Interviewer: The target is SigJ, an ECF RNA polymerase sigma factor from Streptomyces: MSKVEEFEELRPLLFSIAYRILGSVGEAEDAVQETWLRFDTSATRPVSAKGFLSATVTRIAIDVLRSARVRREKYVGPCCPSRS

The starting design is a 93-residue minibinder: DSDDELEELLRRFEQGYDEFAEKLAKIKRERHKQFLNMLFDIFLDEFLELPNDPDVTKDQLQRWVKDGLEFYKEVIEELPEIEEEEEEEEEEQ

Co-folded model of the target and the binder:
Amino acid sequence: MSKVEEFEELRPLLFSIAYRILGSVGEAEDAVQETWLRFDTSATRPVSAKGFLSATVTRIAIDVLRSARVRREKYVGPCCPSRS
Amino acid sequence: DSDDELEELLRRFEQGYDEFAEKLAKIKRERHKQFLNMLFDIFLDEFLELPNDPDVTKDQLQRWVKDGLEFYKEVIEELPEIEEEEEEEEEEQ
């Protein structure tokens, strides 16, 4: 089974995960797309695609939540690490 | 011996979930509780299926369970903090 076929079979699950974290269809779709990019560019196939992709989309979705907060902190804070 | 290792890994995974029960109770959004339950079920289902895959070694399975447990711990520790910050912002507005 190709990476594309594996991912497409799991896409509904990944969307469900991301949506439950984010509460936003657009943000969940973005997280799923970023998950695909990491899977597609990975040199090594994981022993469990389902487990790997589920963990990956979760991290991306959590990071999206944190990024909204970081944007607010960055706006009011001084220099942030991302400028380096 | 193979069966003993799988039983130990399952116990560790289930104990990790039970150990986080207090933190899970702090999760306020039903969506996030549903997510954590889904994640647990995904990892448990994979745990039950991976031993049947002839290409998966015991070391790979053990690493997979260990990595999954550590990941689950990270998520369940982060989510309550994010929820509290969101809640505070909503009250201020």

What is the site like?

Designer: It is mostly helical, with hydrophobic residues such as Ile17 and Ile21, a loop around Val47 and Ser48, and many basic side chains. The binder meets it with its second and third helices. Every structure and outcome here is computed, and none rests on a binding measurement.

Interviewer: The first trial gives the binder proline in place of Arg31, leucine in place of Glu46 and leucine in place of Ile82. What happens?

Designer: It is predicted to bind far worse. No reliable complex emerges, so the start remains the working design. There, Arg31 and Glu46 in helix 2 hydrogen-bond to the target's Arg20 backbone and Ser48, while Ile82 in helix 3 rests against target Leu65 and Arg66. Neither new side chain in helix 2 can make those bonds.

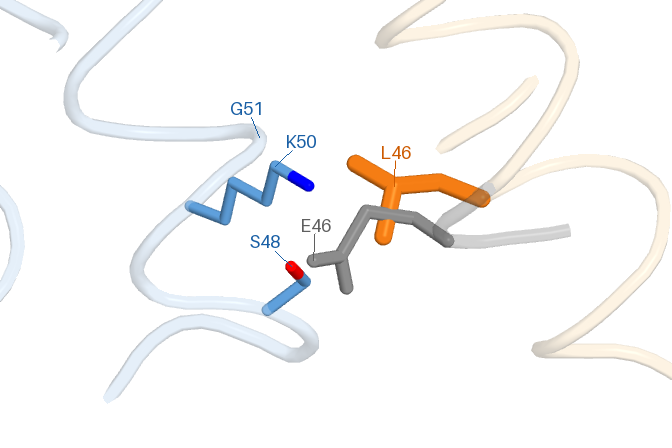
Leucine in place of Glu46 near target Ser48 and Lys50, with the old side chain gray, the new orange and the target blue. These views use one predicted model apiece and draw its polar contacts as dashes; the description keeps to bonds found in a majority of the models.

Interviewer: What about leucine in place of Gln34, glutamate in place of Phe35 and tyrosine in place of Phe71?

Designer: That ranks far lower, with no dependable pose. Gln34 normally hydrogen-bonds to target Arg20, and Phe71 covers target Ala55, Thr58 and Arg59. Phe35, in helix 2, nestles against target Ile17 and Ile21, where burying a charge is probably costly.

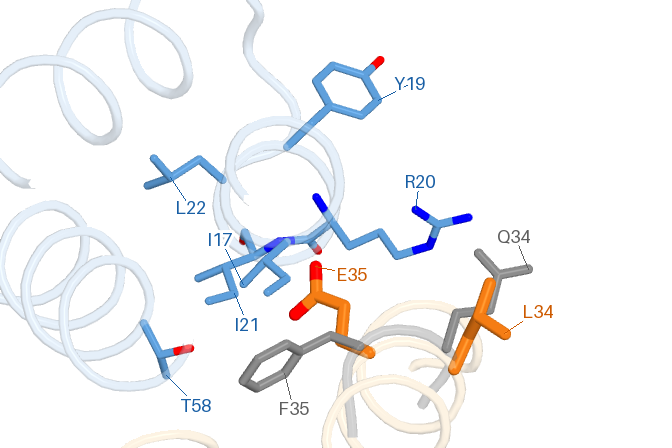
Glutamate in place of Phe35 and leucine in place of Gln34, overlaid on the earlier pose near target Ile17, Arg20 and Ile21.

Interviewer: Asparagine in place of Phe43, glutamate in place of Val56 and tyrosine in place of Glu89?

Designer: These are expected to hurt badly, and the placement becomes uncertain. Polar groups replace hydrophobic ones touching target Gly51 and, from the binder's loop, target Val47. Glu89 also gives up the charge that pairs with target Arg72.

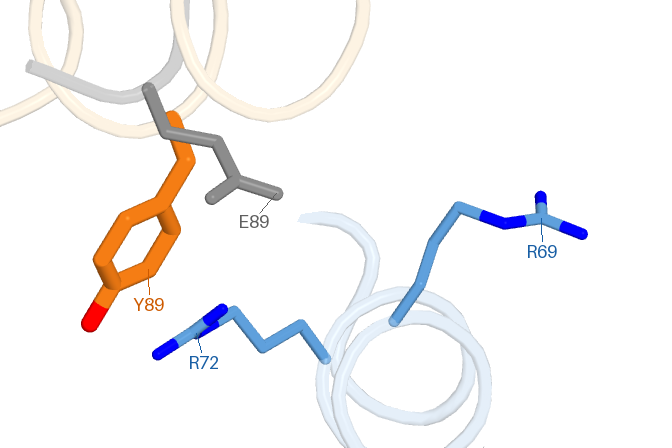
Tyrosine in place of Glu89 near target Arg69 and Arg72.

Interviewer: Histidine in place of Glu46, with glutamine in place of Glu89?

Designer: The pair heavily underperforms in silico, without a trustworthy pose. Both remove acids facing a basic surface, and histidine may not reproduce the bond to target Ser48.

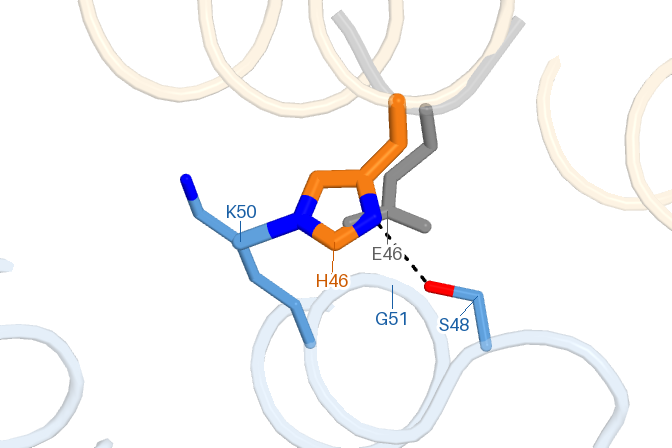
Histidine in place of Glu46 near target Ser48 and Lys50.

Interviewer: Glutamate in place of Phe35, lysine in place of Glu46 and threonine in place of Glu78?

Designer: Predicted binding is again far worse, with no settled arrangement. Phe35's ring is gone, lysine would sit beside target Lys50, and threonine cannot keep Glu78's salt bridge to target Arg66. Any could contribute.

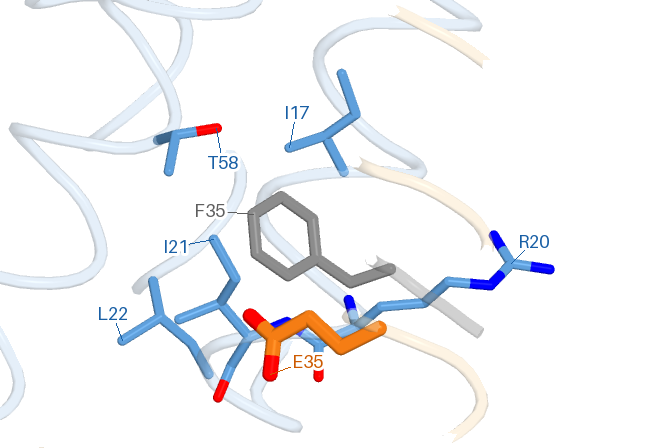
Glutamate in place of Phe35, overlaid on the earlier pose near target Ile17, Arg20 and Ile21.

Interviewer: Glutamine in place of Met38 and arginine in place of Glu89?

Designer: This is predicted to bind better and becomes the working design. Met38, in helix 2, only leans on target Ser16 and Arg20; glutamine hydrogen-bonds to both and touches target Leu13 and Ile17, plausibly suiting this partly polar spot. Arg89 has no stable partner and Gln34 loses its hydrogen bond, but binder Glu74 and Glu81 gain salt bridges to target Arg59 and Arg66.

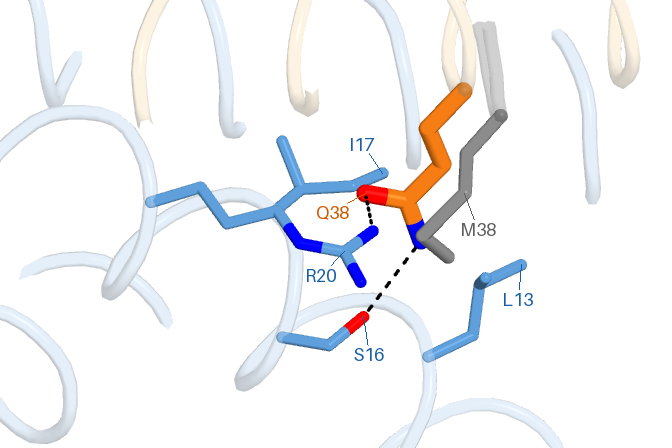
Glutamine in place of Met38 near target Leu13, Ser16, Ile17 and Arg20.

Interviewer: Proline in place of Arg31, isoleucine in place of Leu69 and alanine in place of Glu90?

Designer: It ranks higher, and all three carry forward. Pro31 still touches target Arg20 but loses the backbone bond, while the helix 3 substitutions make no lasting contact. Binder Trp64 gains contact with target Ser48, and the Glu74 and Glu81 bridges disappear. The contacts leave the improvement unexplained.

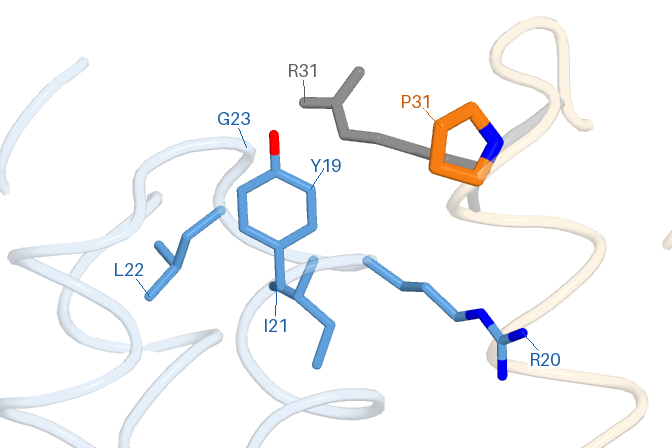
Proline in place of Arg31 near target Arg20 and Gly23.

Interviewer: Aspartate in place of His32 and leucine in place of Phe43?

Designer: They are predicted to diminish binding sharply, leaving no convincing complex. Phe43 now only grazes the target, whereas His32, in helix 2, lies against target Ile21 and bonds to its backbone. Aspartate probably cannot do either job well.

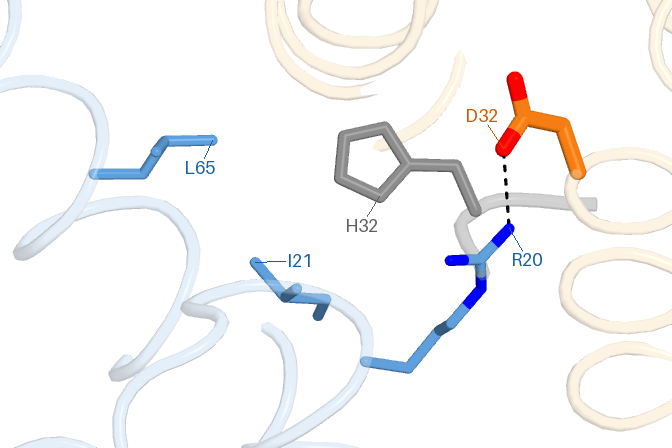
Aspartate in place of His32 near target Arg20 and Ile21.

Interviewer: Proline in place of Phe43, tyrosine in place of Phe71 and valine in place of Glu86?

Designer: This ranks far lower, and its pose is unresolved. Proline may distort helix 2, and tyrosine adds a hydroxyl where Phe71 fits against the target. Glu86 only brushes target Arg72.

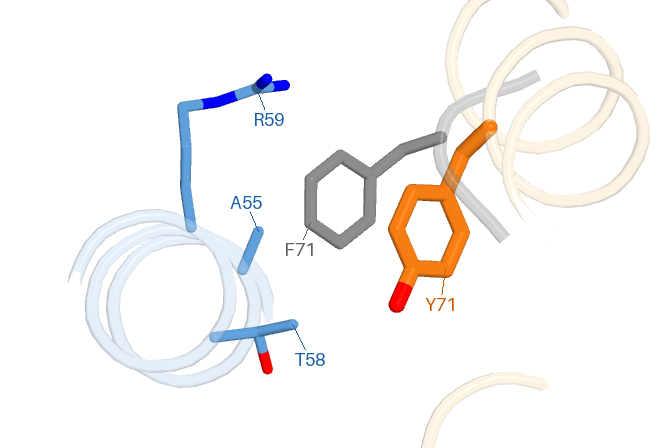
Tyrosine in place of Phe71, overlaid on the earlier pose near target Ala55, Thr58 and Arg59.

Interviewer: Aspartate in place of Glu46 and lysine in place of Pro51?

Designer: These are predicted to boost binding and join the working design. Aspartate keeps the bond to target Ser48 but leaves target Lys50. Position 51, in helix 2, has no persistent contact either way. Binder Trp64 now also reaches target Pro46 and Phe52, so the substitutions may let the binder settle closer to that loop.

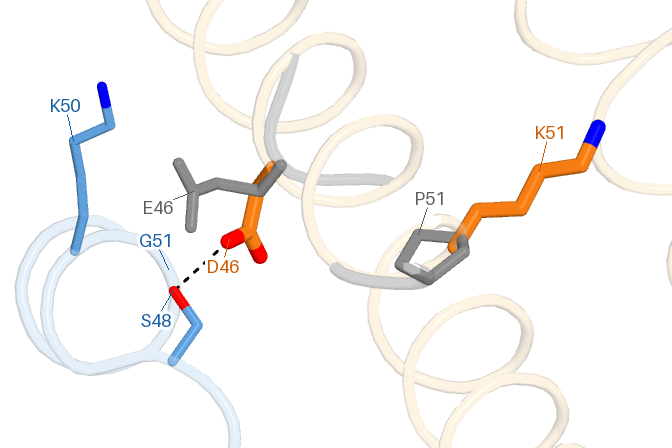
Aspartate in place of Glu46 and lysine in place of Pro51, with target Ser48 and Lys50.

Interviewer: Tyrosine in place of Trp64, valine in place of Pro80 and alanine in place of Arg89?

Designer: It ranks about level, so nothing is kept. In helix 3, Trp64 spans target Pro46 to Phe52, while tyrosine touches only Val47. Ala89 drops the salt bridge Arg89 has by now formed with target Glu73, and Val80 stays clear. New contacts, including binder Glu81 with target Arg66, may compensate.

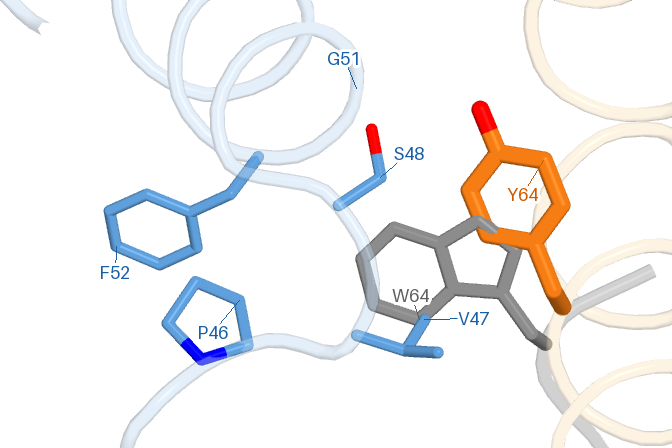
Tyrosine in place of Trp64 near target Pro46, Val47, Ser48 and Phe52.

Interviewer: Serine in place of Asp1 and alanine in place of Glu85?

Designer: That is predicted to bind much worse. The terminal residue stays off the interface, but Glu85 in helix 3 pairs with target Arg69, and alanine merely touches target Leu65. Binder Trp64 also loses much of its contact. The missing acid is the likelier cause.

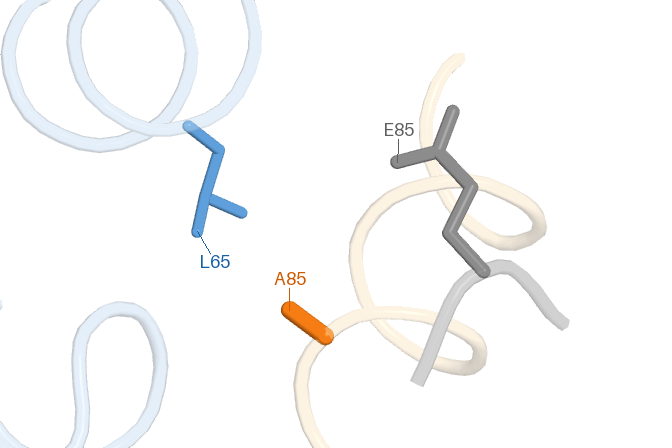
Alanine in place of Glu85 near target Leu65, with the old binder overlaid on the new pose.

Interviewer: Asparagine in place of Phe71 and threonine in place of Val75?

Designer: They are expected to hurt greatly. These helix 3 neighbors cover target Ala55, Thr58 and Ile62, and their polar replacements hardly reach the surface. Binder Trp64 loosens too. This patch seems to need hydrophobic cover.

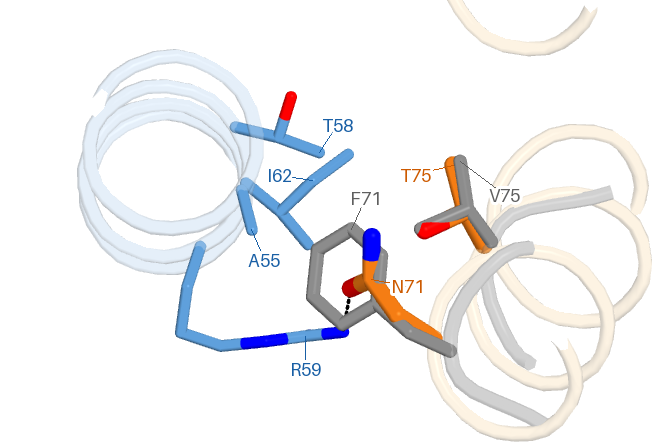
Asparagine in place of Phe71 and threonine in place of Val75 near target Ala55, Thr58 and Ile62.

Interviewer: Glutamine in place of His32, methionine in place of Leu36 and glutamate in place of Asp46?

Designer: The variant underperforms in silico by a wide margin. Glu46 keeps the Ser48 bond and adds a salt bridge to target Lys50, while position 36 stays uninvolved. But Gln32 lets go of target Ile21, and binder Pro31 and Gln34 leave target Arg20, suggesting that histidine anchors this end.

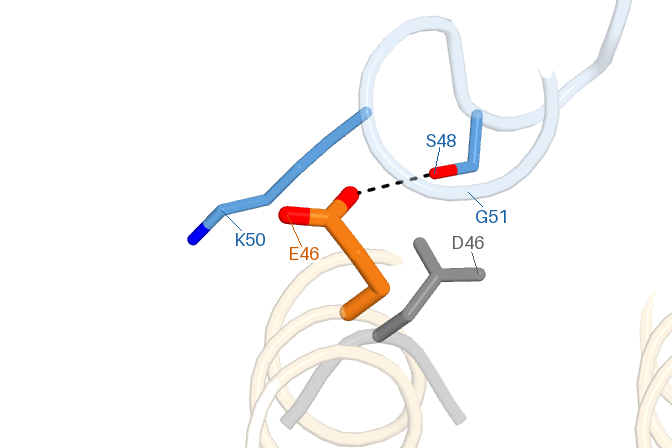
Glutamate in place of Asp46 near target Ser48 and Lys50.

Interviewer: Serine in place of Asp1, valine in place of Leu61 and lysine in place of Glu74?

Designer: It outperforms the working design in silico and replaces it. None of the new residues holds a contact, and Glu74, in helix 3, only skims target Arg59 beforehand. Binder Glu85 gains a salt bridge to target Arg66, so any benefit looks indirect.

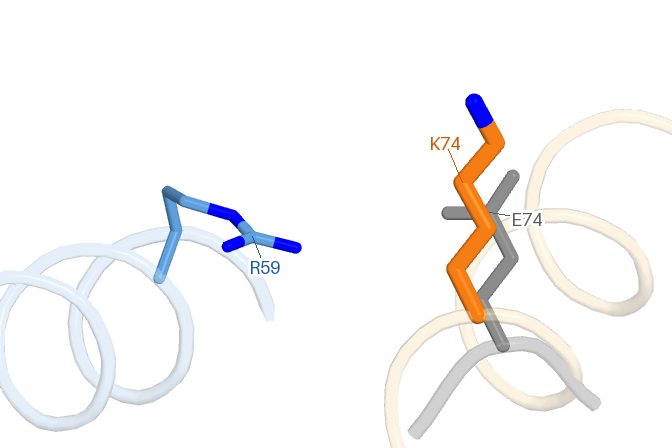
Lysine in place of Glu74 near target Arg59.

Interviewer: Glutamine in place of Asp46, phenylalanine in place of Leu50 and tyrosine in place of Glu78?

Designer: This ranks much lower, with no credible pose. It removes the acids meeting target Ser48 and Arg59, and phenylalanine may crowd target Val47 and Ser48, where helix 2's Leu50 fits.

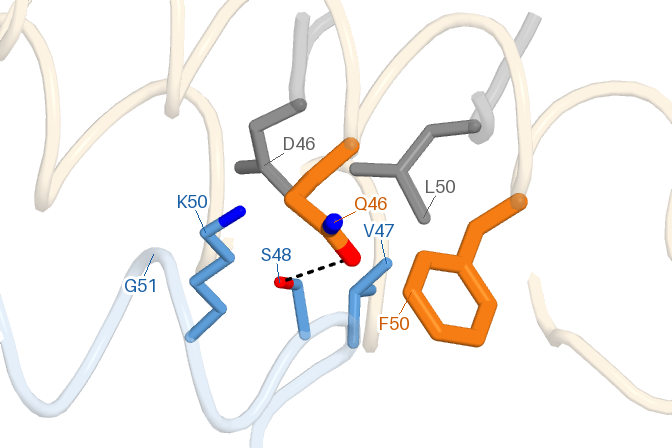
Glutamine in place of Asp46 and phenylalanine in place of Leu50 near target Val47 and Ser48.

Interviewer: Glutamine in place of His32, alanine in place of Gln34 and glutamate in place of Asp46?

Designer: A steep drop in binding is predicted, and the placement is unreliable. Alanine shortens a side chain lying on target Arg20. Glutamate at 46 serves in earlier working designs, so suspicion falls more on losing His32.

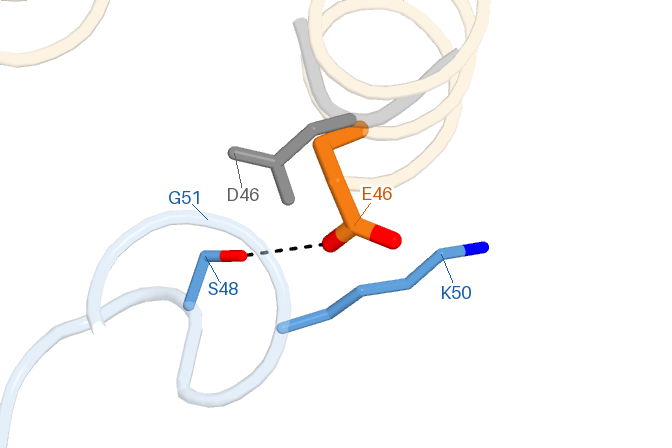
Glutamate in place of Asp46 near target Ser48, Lys50 and Gly51.

Interviewer: Phenylalanine in place of Trp64 and glutamate in place of Arg89?

Designer: Together they rank far lower and yield no firm pose. The smaller ring probably covers less of the target loop, and glutamate could repel target Glu73. Yet tyrosine and alanine are tolerated at these positions, so lost contacts alone do not explain it.

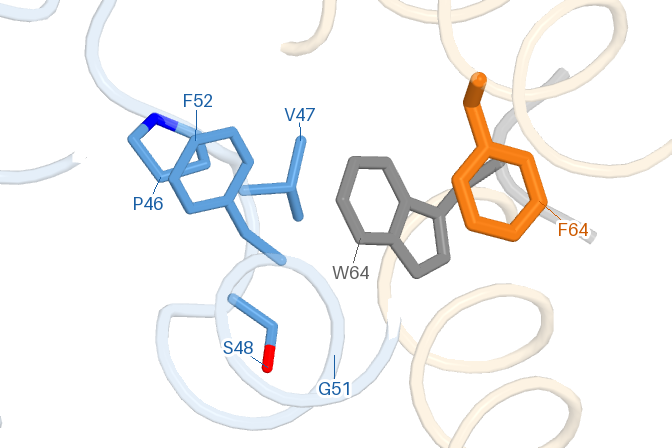
Phenylalanine in place of Trp64 near target Pro46, Val47, Ser48 and Phe52.

Interviewer: Which design is best overall?

Designer: The working design that adds Ser1, Val61 and Lys74. It ranks far above the start, with a confidently predicted interface: SSDDELEELLRRFEQGYDEFAEKLAKIKREPHKQFLNQLFDIFLDDFLELKNDPDVTKDQVQRWVKDGIEFYKKVIEELPEIEEEEEERAEEQ

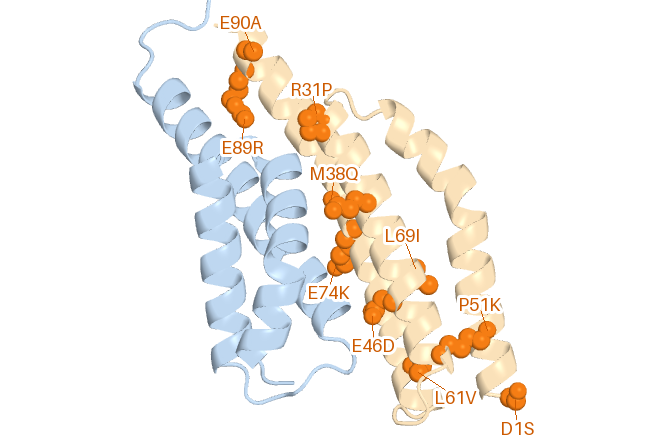
The final complex, target pale blue and binder pale orange, with side chains that differ from the start as orange spheres.

Interviewer: What does this target want from a binder?

Designer: The predictions favor hydrophobic side chains at binder positions 35 and 42 against target Ile17, at 71 and 75 around target Thr58, and at 82 against target Leu65. Leu50 and a large aromatic at 64 cover the target loop. Polar anchors are histidine at 32 for target Ile21, glutamine at 38 for target Ser16 and Arg20, and an acid at 46 for target Ser48. Glutamates at 78 and 85 meet target Arg59 and Arg66.

They disfavor polar replacements at 35, 71 and 75, losing His32, and removing the acids at 46, 78 or 85. Since every trial combines substitutions, each preference remains an inference.